# Fitting a nanobody to a helical site on an MmcQ-like protein

A surface that mixes charged and hydrophobic side chains poses a difficult chemical problem. A binder gains by covering the hydrophobic groups, but in doing so it may strip water from nearby charges, which then need new partners. The site considered here, on an MmcQ-like protein from Burkholderiaceae, presented such a mixture, with leucines and a tryptophan lying among acidic and basic residues on a largely helical surface.

The target sequence was: MVQKNDVVDDWRAFCLSMPAAIEDMPFGPEVLVYKVAGKVFALLAWQDEPPRMNLKCEPNLALSLRQEYPSVTGGYHMNKKHWNTVQLDGVIDEETIQDWVRASYDLVYLSLPKKIQQQMLSMTYEV

The starting binder, a nanobody, was: DVQLVESGGGLVQPGGSLRLSCAASESIRGFNLMAWYRQGPGEQRELVAVIFSSGNTIYADSVKGRFTISRDNAKNMVYLLMSNLRPEDTAVYYCNRAGADPWGQGTQVTVSS

Predicted complex (target, then binder):
């Protein structure tokens, strides 16, 4: 039996494993927000039952995922064109959701000014 | 910036096949998502296929079973193998990282009898 806190802790660790990711609580402790260079790439509502995650997504892919997966809906309290909400209920396998977190991260990273992107590459090589 | 150059388009009869290539100017090993898009005349750009760094793929319903996306990280290439082509597949095809600007020139695919 998988405990809710184990699921939440695993996803916190995964989001923090993205290069230069930080965890923030700009709205209080109920929602964990993951940022790269000040831009949000994931939100984790860990107190929900089940927990849920908001991820940025290319608009066409976002619609396709909602059609394929009942556990995926338009981004709750986010721009629904660019954000999906994913229920973390075990129905969608972990590797698939990890792909979506990595894709969200890429979208946000690529939206950063080129200078910032270059600064991040320098820091990554030195670690 | 990574340069992405599409090639392999052309004129083909219905039922025919083409393989599109996307050459990247640097390593794609760290690109978590690569995709093919297409834009028909007077239409919005639409997603055709996605390949994640994991190797998992997603296809638009209109191309499932006919198109295959693949990536070769060693050669910095992404491919789209198109089979059983139909006139409605006529479009400019674009390779792109995660739907982000800038976009390349694309490669024209024309399917007509």
């Amino acid at each position: 039996m998988v405990q809710k806190n184990d699921v939440v802790d695993d996803w916190r660790a995964f989001c923090l494993s993205m290069p230069a990711a930080i965890e923030d609580m700009p709205f209080g402790p109920e929602v964990l927000v993951y940022k790269v260079a000040g831009k949000v790439f994931a939100l984790l509502a860990w107190q929900d039952e089940p927990p849920r995650m908001n991820l940025k997504c290319e608009p066409n892919l976002a619609l396709s995922l909602r059609q394929e997966y009942p556990s995926v809906t338009g981004g709750y309290h986010m721009n629904k064109k660019h954000w999906n909400t994913v229920q973390l209920d075990g129905v969608i396998d972990e590797e698939t959701i990890q792909d979506w977190v990595r894709a969200s991260y890429d979208l946000v990273y690529l939206s950063l000014p080129k200078k910032i992107q270059q600064q991040m590459l320098s820091m990554t090589y030195e670690v | 910036d990574v340069q992405l150059v599409e090639s392999g388009g052309g004129l083909v009869q219905p039922g025919g096949s083409l393989r599109l290539s996307c050459a990247a100017s640097e390593s794609i090993r760290g690109f978590n998502l690569m995709a093919w898009y297409r834009q028909g005349p007077g239409e919005q750009r639409e997603l055709v296929a996605v390949i994640f760094s994991s190797g998992n793929t997603i296809y638009a319903d209109s191309v499932k079973g006919r198109f295959t996306i693949s990536r070769d990280n060693a050669k910095n290439m992404v491919y789209l193998l198109m089979s059983n082509l139909r006139p409605e597949d006529t479009a400019v095809y674009y390779c792109n990282r995660a739907g982000a600007d800038p976009w390349g020139q694309g490669t024209q695919v024309t399917v007509s009898s």

No binding was measured; every structure and effect described here was predicted. Residues were numbered sequentially along each chain, without an antibody numbering scheme.

In the starting model, all three of the binder's complementarity-determining regions (CDRs) met the target. CDR1 lay against target Arg102, Ala103 and Asp106, CDR2 against target Leu61, Asp99 and Trp100, and CDR3 against target Asp106, Leu107 and Leu110. Framework residues extended the interface. Each mutant was made from the current lead, the best design up to that point, and compared with it.

## The loops facing the target's acidic residues

Carrying S54R and I58S in CDR2, the binder was predicted to bind far worse than the starting design. Binder Ser54 had formed a hydrogen bond with target Asp99, and binder Ile58 had rested against target Leu61. The mutant could not be placed reliably on the target, so its contacts were unknown, and the loss could not be assigned to either mutation.

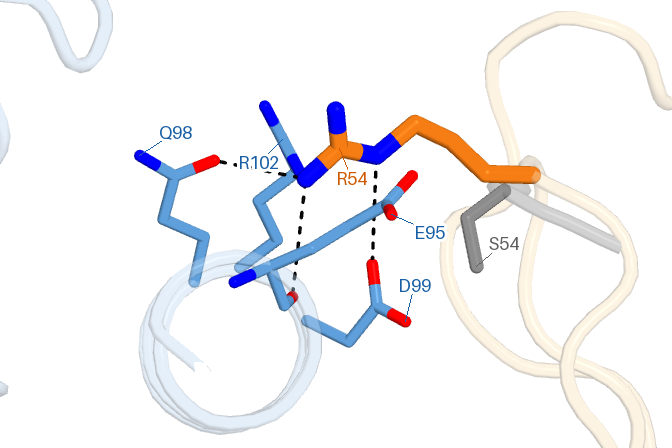
S54R is shown with the old side chain in gray, the new one in orange, and target Glu95, Gln98, Asp99 and Arg102 in blue. Each close-up shows one of several predicted models, with close polar atoms joined by dashes; the text follows the consensus of the predictions, so the two can differ.

With F31K and N32I applied to CDR1, predicted binding was reduced. Binder Asn32 had packed against target Arg102 and Asp106 and hydrogen-bonded to both, whereas Ile32 only grazed Asp106. Binder Phe31 had made little contact, and Lys31 gained a backbone hydrogen bond to Arg102. The whole binder also shifted, gaining hydrogen bonds elsewhere but losing packing against target Leu61 and Leu107. The exchange was apparently a poor one, although neither mutation was isolated.

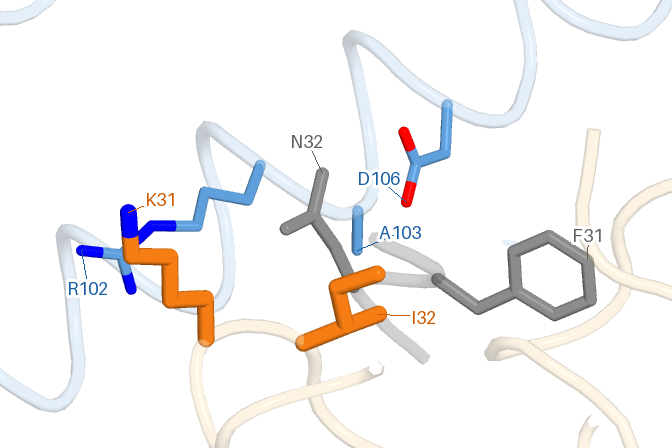
F31K and N32I are shown beside target Arg102, Ala103 and Asp106.

When the CDR3 mutant G99Q was assessed, it was computed to bind less strongly than the current lead. Binder Gly99 had scarcely reached target Glu58, while the glutamine packed against that residue and hydrogen-bonded to it. These added contacts did not explain the decline. Glycine permits backbone conformations that other residues resist, and the loop may have depended on that freedom.

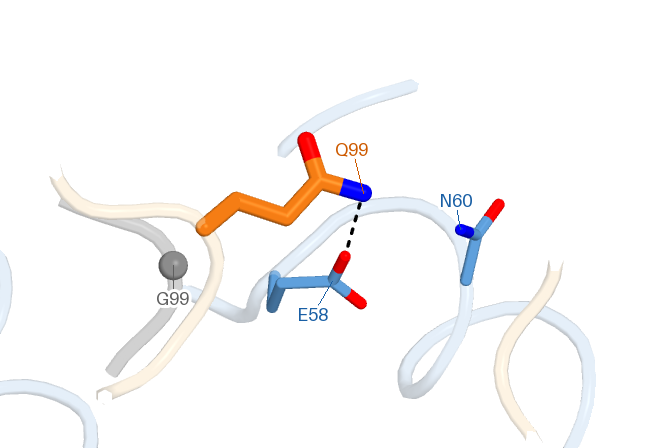
G99Q is shown near target Glu58 and Asn60.

The S54R mutation alone seemed to hurt predicted binding severely. In place of the serine's hydrogen bond to target Asp99, the arginine packed against target Glu95 and Asp99, formed salt bridges with them and hydrogen-bonded to the Glu95 backbone. It also brought its positive charge close to target Arg102. That repulsion, together with the cost of confining a long, flexible side chain, may have outweighed the attractions. The starting design remained the lead.

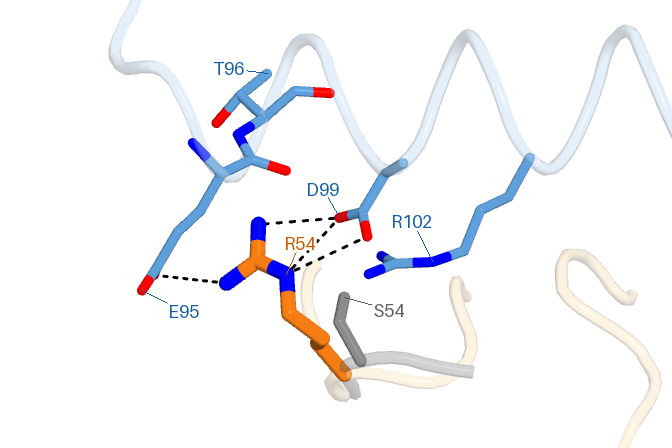
S54R is shown among target Glu95, Thr96, Asp99 and Arg102.

## CDR1 and the aromatic residue of CDR2

Carrying N32P, the binder was predicted to bind better, and this mutant became the current lead. Proline gave up the asparagine's hydrogen bonds but still lay against target Arg102 and Asp106, and it now covered target Ala103, which binder Leu33 ceased to contact. Farther away, binder Ser54 came to pack against target Glu95, binder Ile58 met target Leu65, and binder Lys64 formed a salt bridge with target Glu68. A compact nonpolar residue may have let the whole interface settle more favorably. Hydrogen bonds can be worth little on balance, because the same groups bond with water in the unbound proteins.

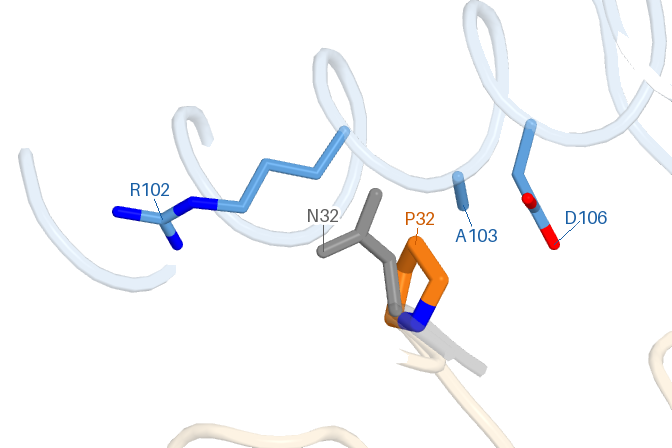
N32P is shown against target Arg102, Ala103 and Asp106.

With F52L applied to the new lead, modelled binding was greatly reduced. Binder Phe52 had packed against target Asp99 and Trp100, and with leucine in its place no dependable arrangement of the complex emerged. Leucine is also hydrophobic, so the size or flat shape of the ring probably mattered.

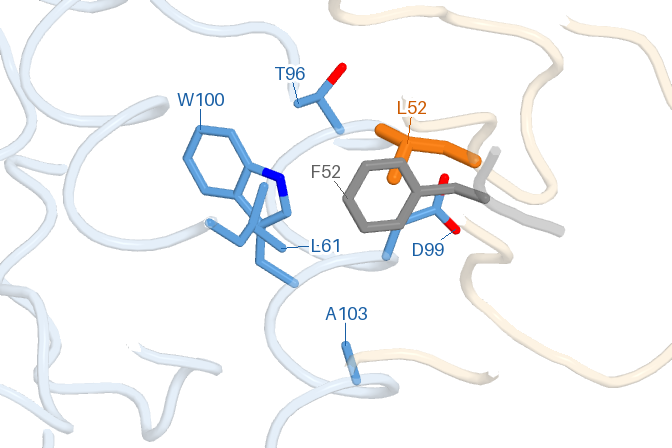
F52L is shown with target Leu61, Thr96, Asp99, Trp100 and Ala103.

The F52W mutant was assessed next and was predicted to bind far less strongly than the current lead. Tryptophan kept the contacts with target Asp99 and Trp100 and extended to target Leu61 and Ala103, but binder Asn56 lost its hydrogen bond to Asp99. The larger ring may have gained its extra surface at the expense of the polar contacts beside it.

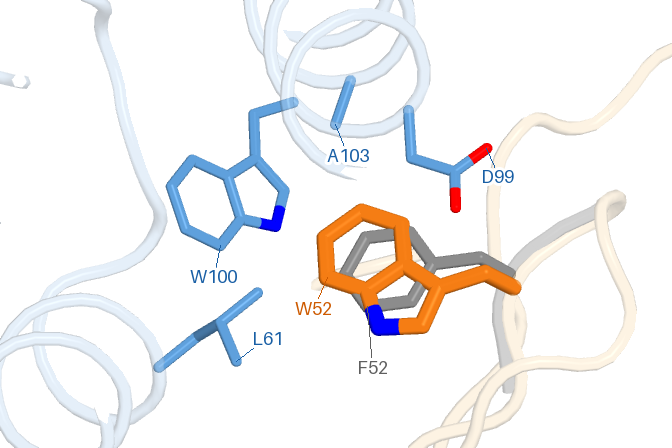
F52W is shown with target Leu61, Asp99, Trp100 and Ala103.

The paired mutations P32A and A100T seemed to help predicted binding, and both were carried forward in a new lead. Binder Ala32 retained the packing against target Arg102, Ala103 and Asp106 and added a backbone hydrogen bond to Asp106. Alanine has the backbone NH that proline lacks, so it could plausibly combine a compact fit with polar bonding. In CDR3, binder Ala100 had only brushed target Leu110 in the previous lead, and Thr100 made similarly slight contact with target Leu107 and Leu110. The contacts changed more at position 32, but the contributions of the two mutations were not separated.

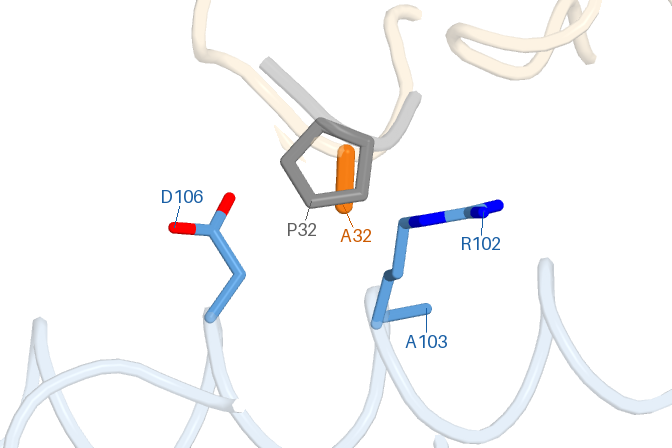
P32A is shown against target Arg102, Ala103 and Asp106.

## The helix face around target Asp106

Carrying R97A in CDR3, the binder was expected to bind worse than the current lead. Binder Arg97 had formed a salt bridge with target Asp106 and packed against target Leu110, whereas alanine made no lasting contact. Arginine has a charged tip on a hydrocarbon stem, which probably suited a spot where an acid adjoined a leucine.

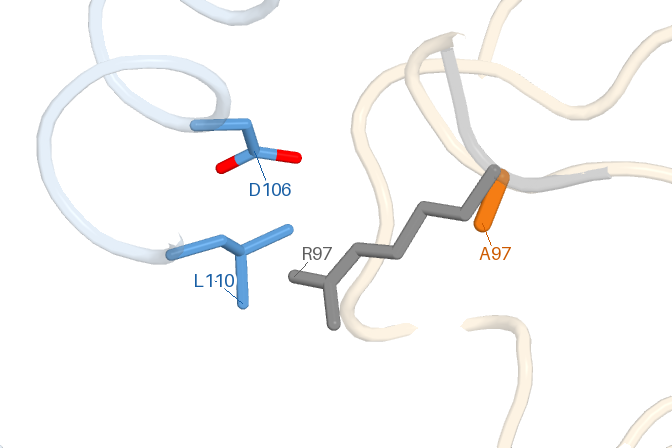
R97A is shown beside target Asp106 and Leu110.

With A32N and S54T applied, computed binding fell sharply. Binder Asn32 recovered its original hydrogen bonds to target Arg102 and Asp106 but lacked the alanine's contact with target Ala103. Binder Thr54 kept the hydrogen bond to target Asp99, while its packing moved from target Glu95 to Asp99. The result agreed with the earlier gain from replacing Asn32, although the threonine's extra methyl group may also have carried a cost.

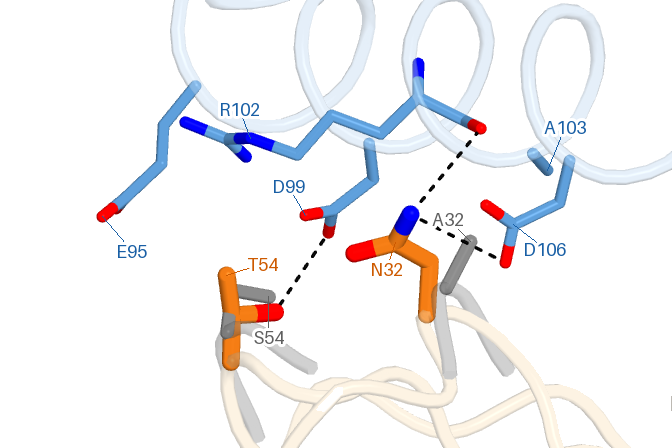
A32N and S54T are shown with target Glu95, Asp99, Arg102, Ala103 and Asp106.

On assessment, the A98R mutant was predicted to bind much less strongly than the current lead. Binder Ala98 had sat against target Leu107, and the mutant could not be positioned with any certainty. A long, charged side chain was presumably hard to accommodate where a methyl group had met a hydrophobic surface.

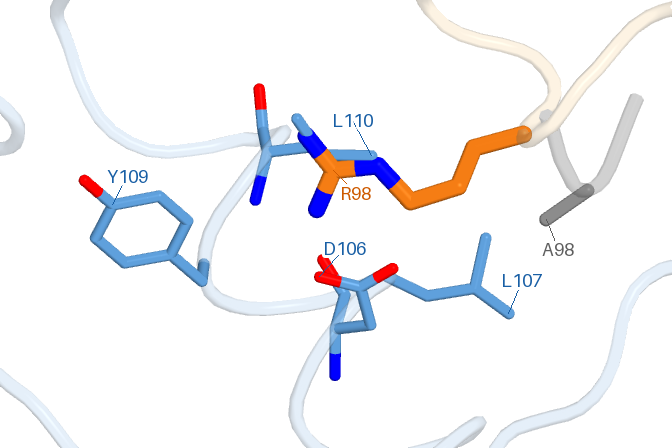
A98R, laid onto the earlier design's pose, is shown with target Asp106, Leu107, Tyr109 and Leu110.

The A32Y mutation appeared to weaken modelled binding. Tyrosine preserved the backbone hydrogen bond to target Asp106 and the packing against that residue and target Arg102, but it contacted target Tyr105 instead of Ala103. Binder Leu33 returned to Ala103, and binder Ser54 lost its packing against target Glu95. This partly reversed the rearrangement seen with N32P, suggesting that a small residue at position 32 allowed a better overall fit.

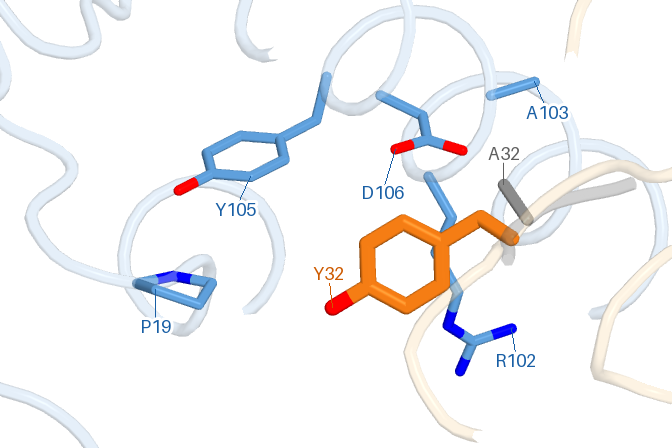
A32Y is shown with target Pro19, Arg102, Ala103, Tyr105 and Asp106.

## The CDR2 and CDR3 sides of the interface

Carrying F52L and R97S, the binder was predicted to bind far worse than the current lead. The mutations removed both the ring that had lain against target Asp99 and Trp100 and the arginine that had engaged target Asp106 and Leu110. No trustworthy complex was obtained. Each position had already proved sensitive on its own, so both mutations may have contributed.

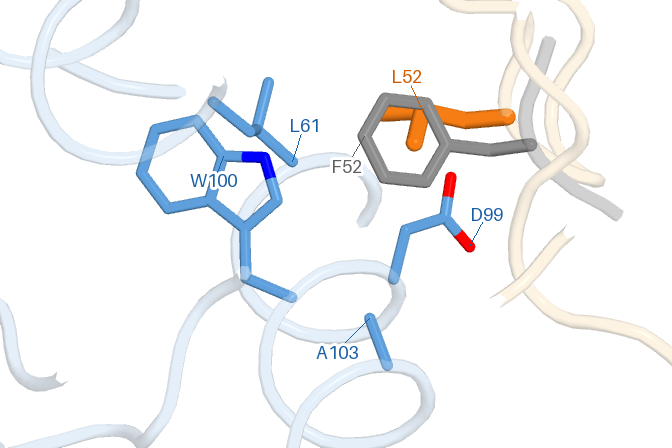
F52L is shown beside target Leu61, Asp99, Trp100 and Ala103.

With S54D and A98Y applied, expected binding was greatly reduced, and the binder's placement was again uncertain. Aspartate at binder position 54 would have put a negative charge where serine had met the acidic target residues Glu95 and Asp99. Tyrosine at binder position 98 would have put a large ring where alanine had met target Leu107. Repulsion and crowding were both plausible causes, and the result did not distinguish them.

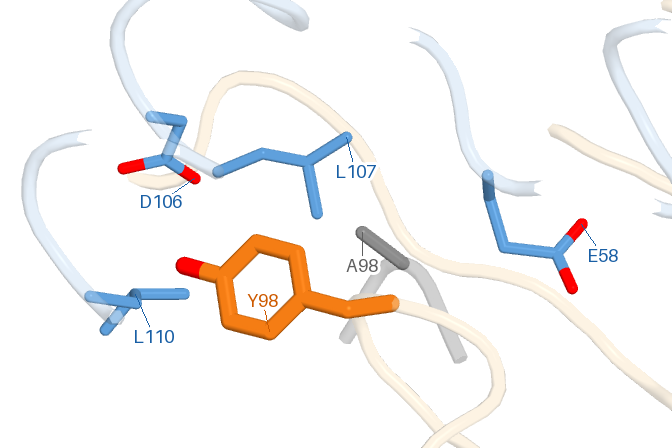
A98Y, laid onto the earlier design's pose, is shown with target Glu58, Asp106, Leu107 and Leu110.

Assessed again, now in the lead containing Ala32 and Thr100, S54R gave weaker predicted binding. The arginine packed against target Glu95 and Asp99 but lost the serine's hydrogen bond, and this time it formed no salt bridges. Its closeness to target Arg102 recurred, which supported charge repulsion as an explanation in both backgrounds.

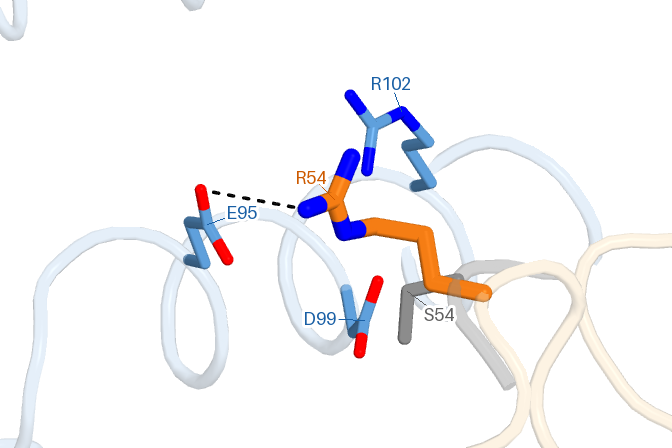
S54R is shown near target Glu95, Asp99 and Arg102.

The combination of N56T and G99L seemed to hurt computed binding badly. Binder Asn56 had hydrogen-bonded to target Glu95 and Asp99, whereas the shorter threonine only skimmed target Thr96 and Asp99. Binder Leu99, unlike the glycine, packed against target Glu58 and Leu61. At the same time, binder Tyr37 lost its packing against Glu58, and binder Ala98 lost its packing against target Leu107. The leucine may have displaced its neighbors, but the lost hydrogen bonds offered another explanation.

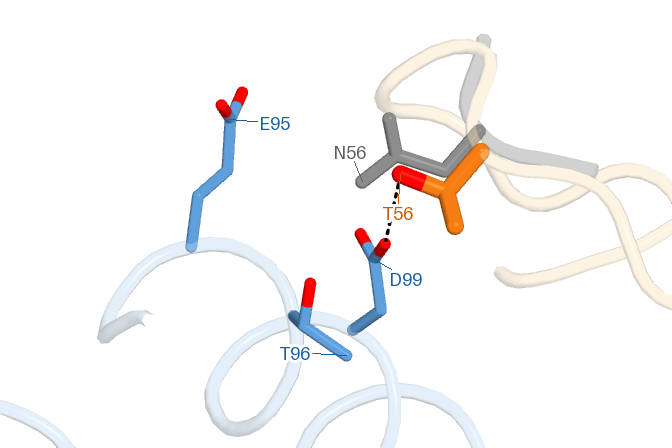
N56T is shown with target Glu95, Thr96 and Asp99.

Carrying A98V, the binder was predicted to bind about as well as the current lead. Valine rested against target Leu107 just as alanine had. The position apparently had room for a slightly larger nonpolar group but gained nothing from it, and alanine was retained.

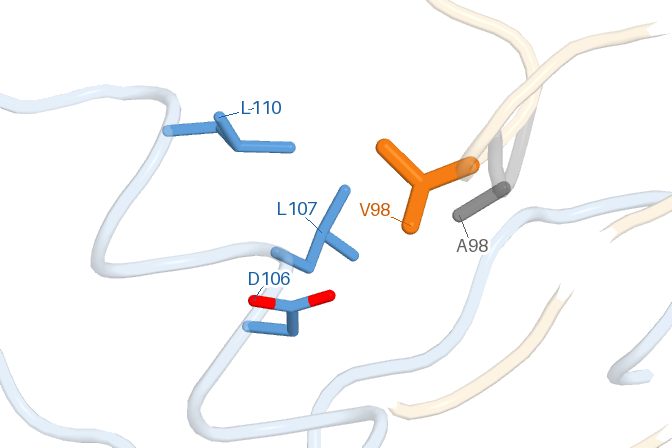
A98V is shown beside target Asp106, Leu107 and Leu110.

## The interface as a whole

The best design was the lead produced by P32A and A100T, with the sequence: DVQLVESGGGLVQPGGSLRLSCAASESIRGFALMAWYRQGPGEQRELVAVIFSSGNTIYADSVKGRFTISRDNAKNMVYLLMSNLRPEDTAVYYCNRAGTDPWGQGTQVTVSS

It differed from the starting nanobody only by N32A and A100T, the former reached by way of proline. It was predicted to bind far better than the start, and its interface was modelled with confidence.

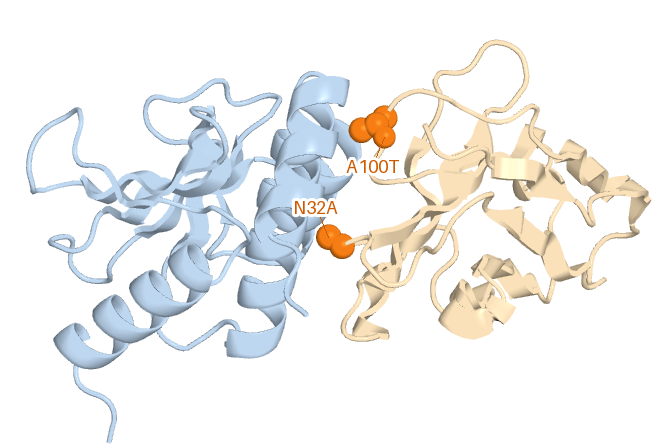
The whole final complex is shown with the target in pale blue, the binder in pale orange and the side chains that differ from the start as orange spheres.

The predictions favored a compact, nonpolar residue at binder position 32, lying against target Arg102, Ala103 and Asp106. In CDR2 they favored phenylalanine at position 52 against target Asp99 and Trp100, with the small, neutral hydrogen-bonding residues Ser54 and Asn56 facing target Glu95 and Asp99, although Asn56 was never mutated alone. In CDR3 they favored Arg97 spanning target Asp106 and Leu110, alanine or valine at position 98 against target Leu107, and glycine at position 99. The separate value of binder Thr100 remained unknown. Binder Tyr37, Leu47, Ile58 and Lys64 completed the modelled interface along the target segment from Glu58 to Glu68, but their individual importance was not tested.

The predictions disfavored asparagine or tyrosine at binder position 32, leucine or tryptophan at 52, arginine at 54 or 98, loss of the arginine at 97, and glutamine at 99. Several of these larger side chains added contacts and still lowered predicted binding. On this target, the models rewarded a side chain whose size and charge suited all of its surroundings more than one that simply touched more residues.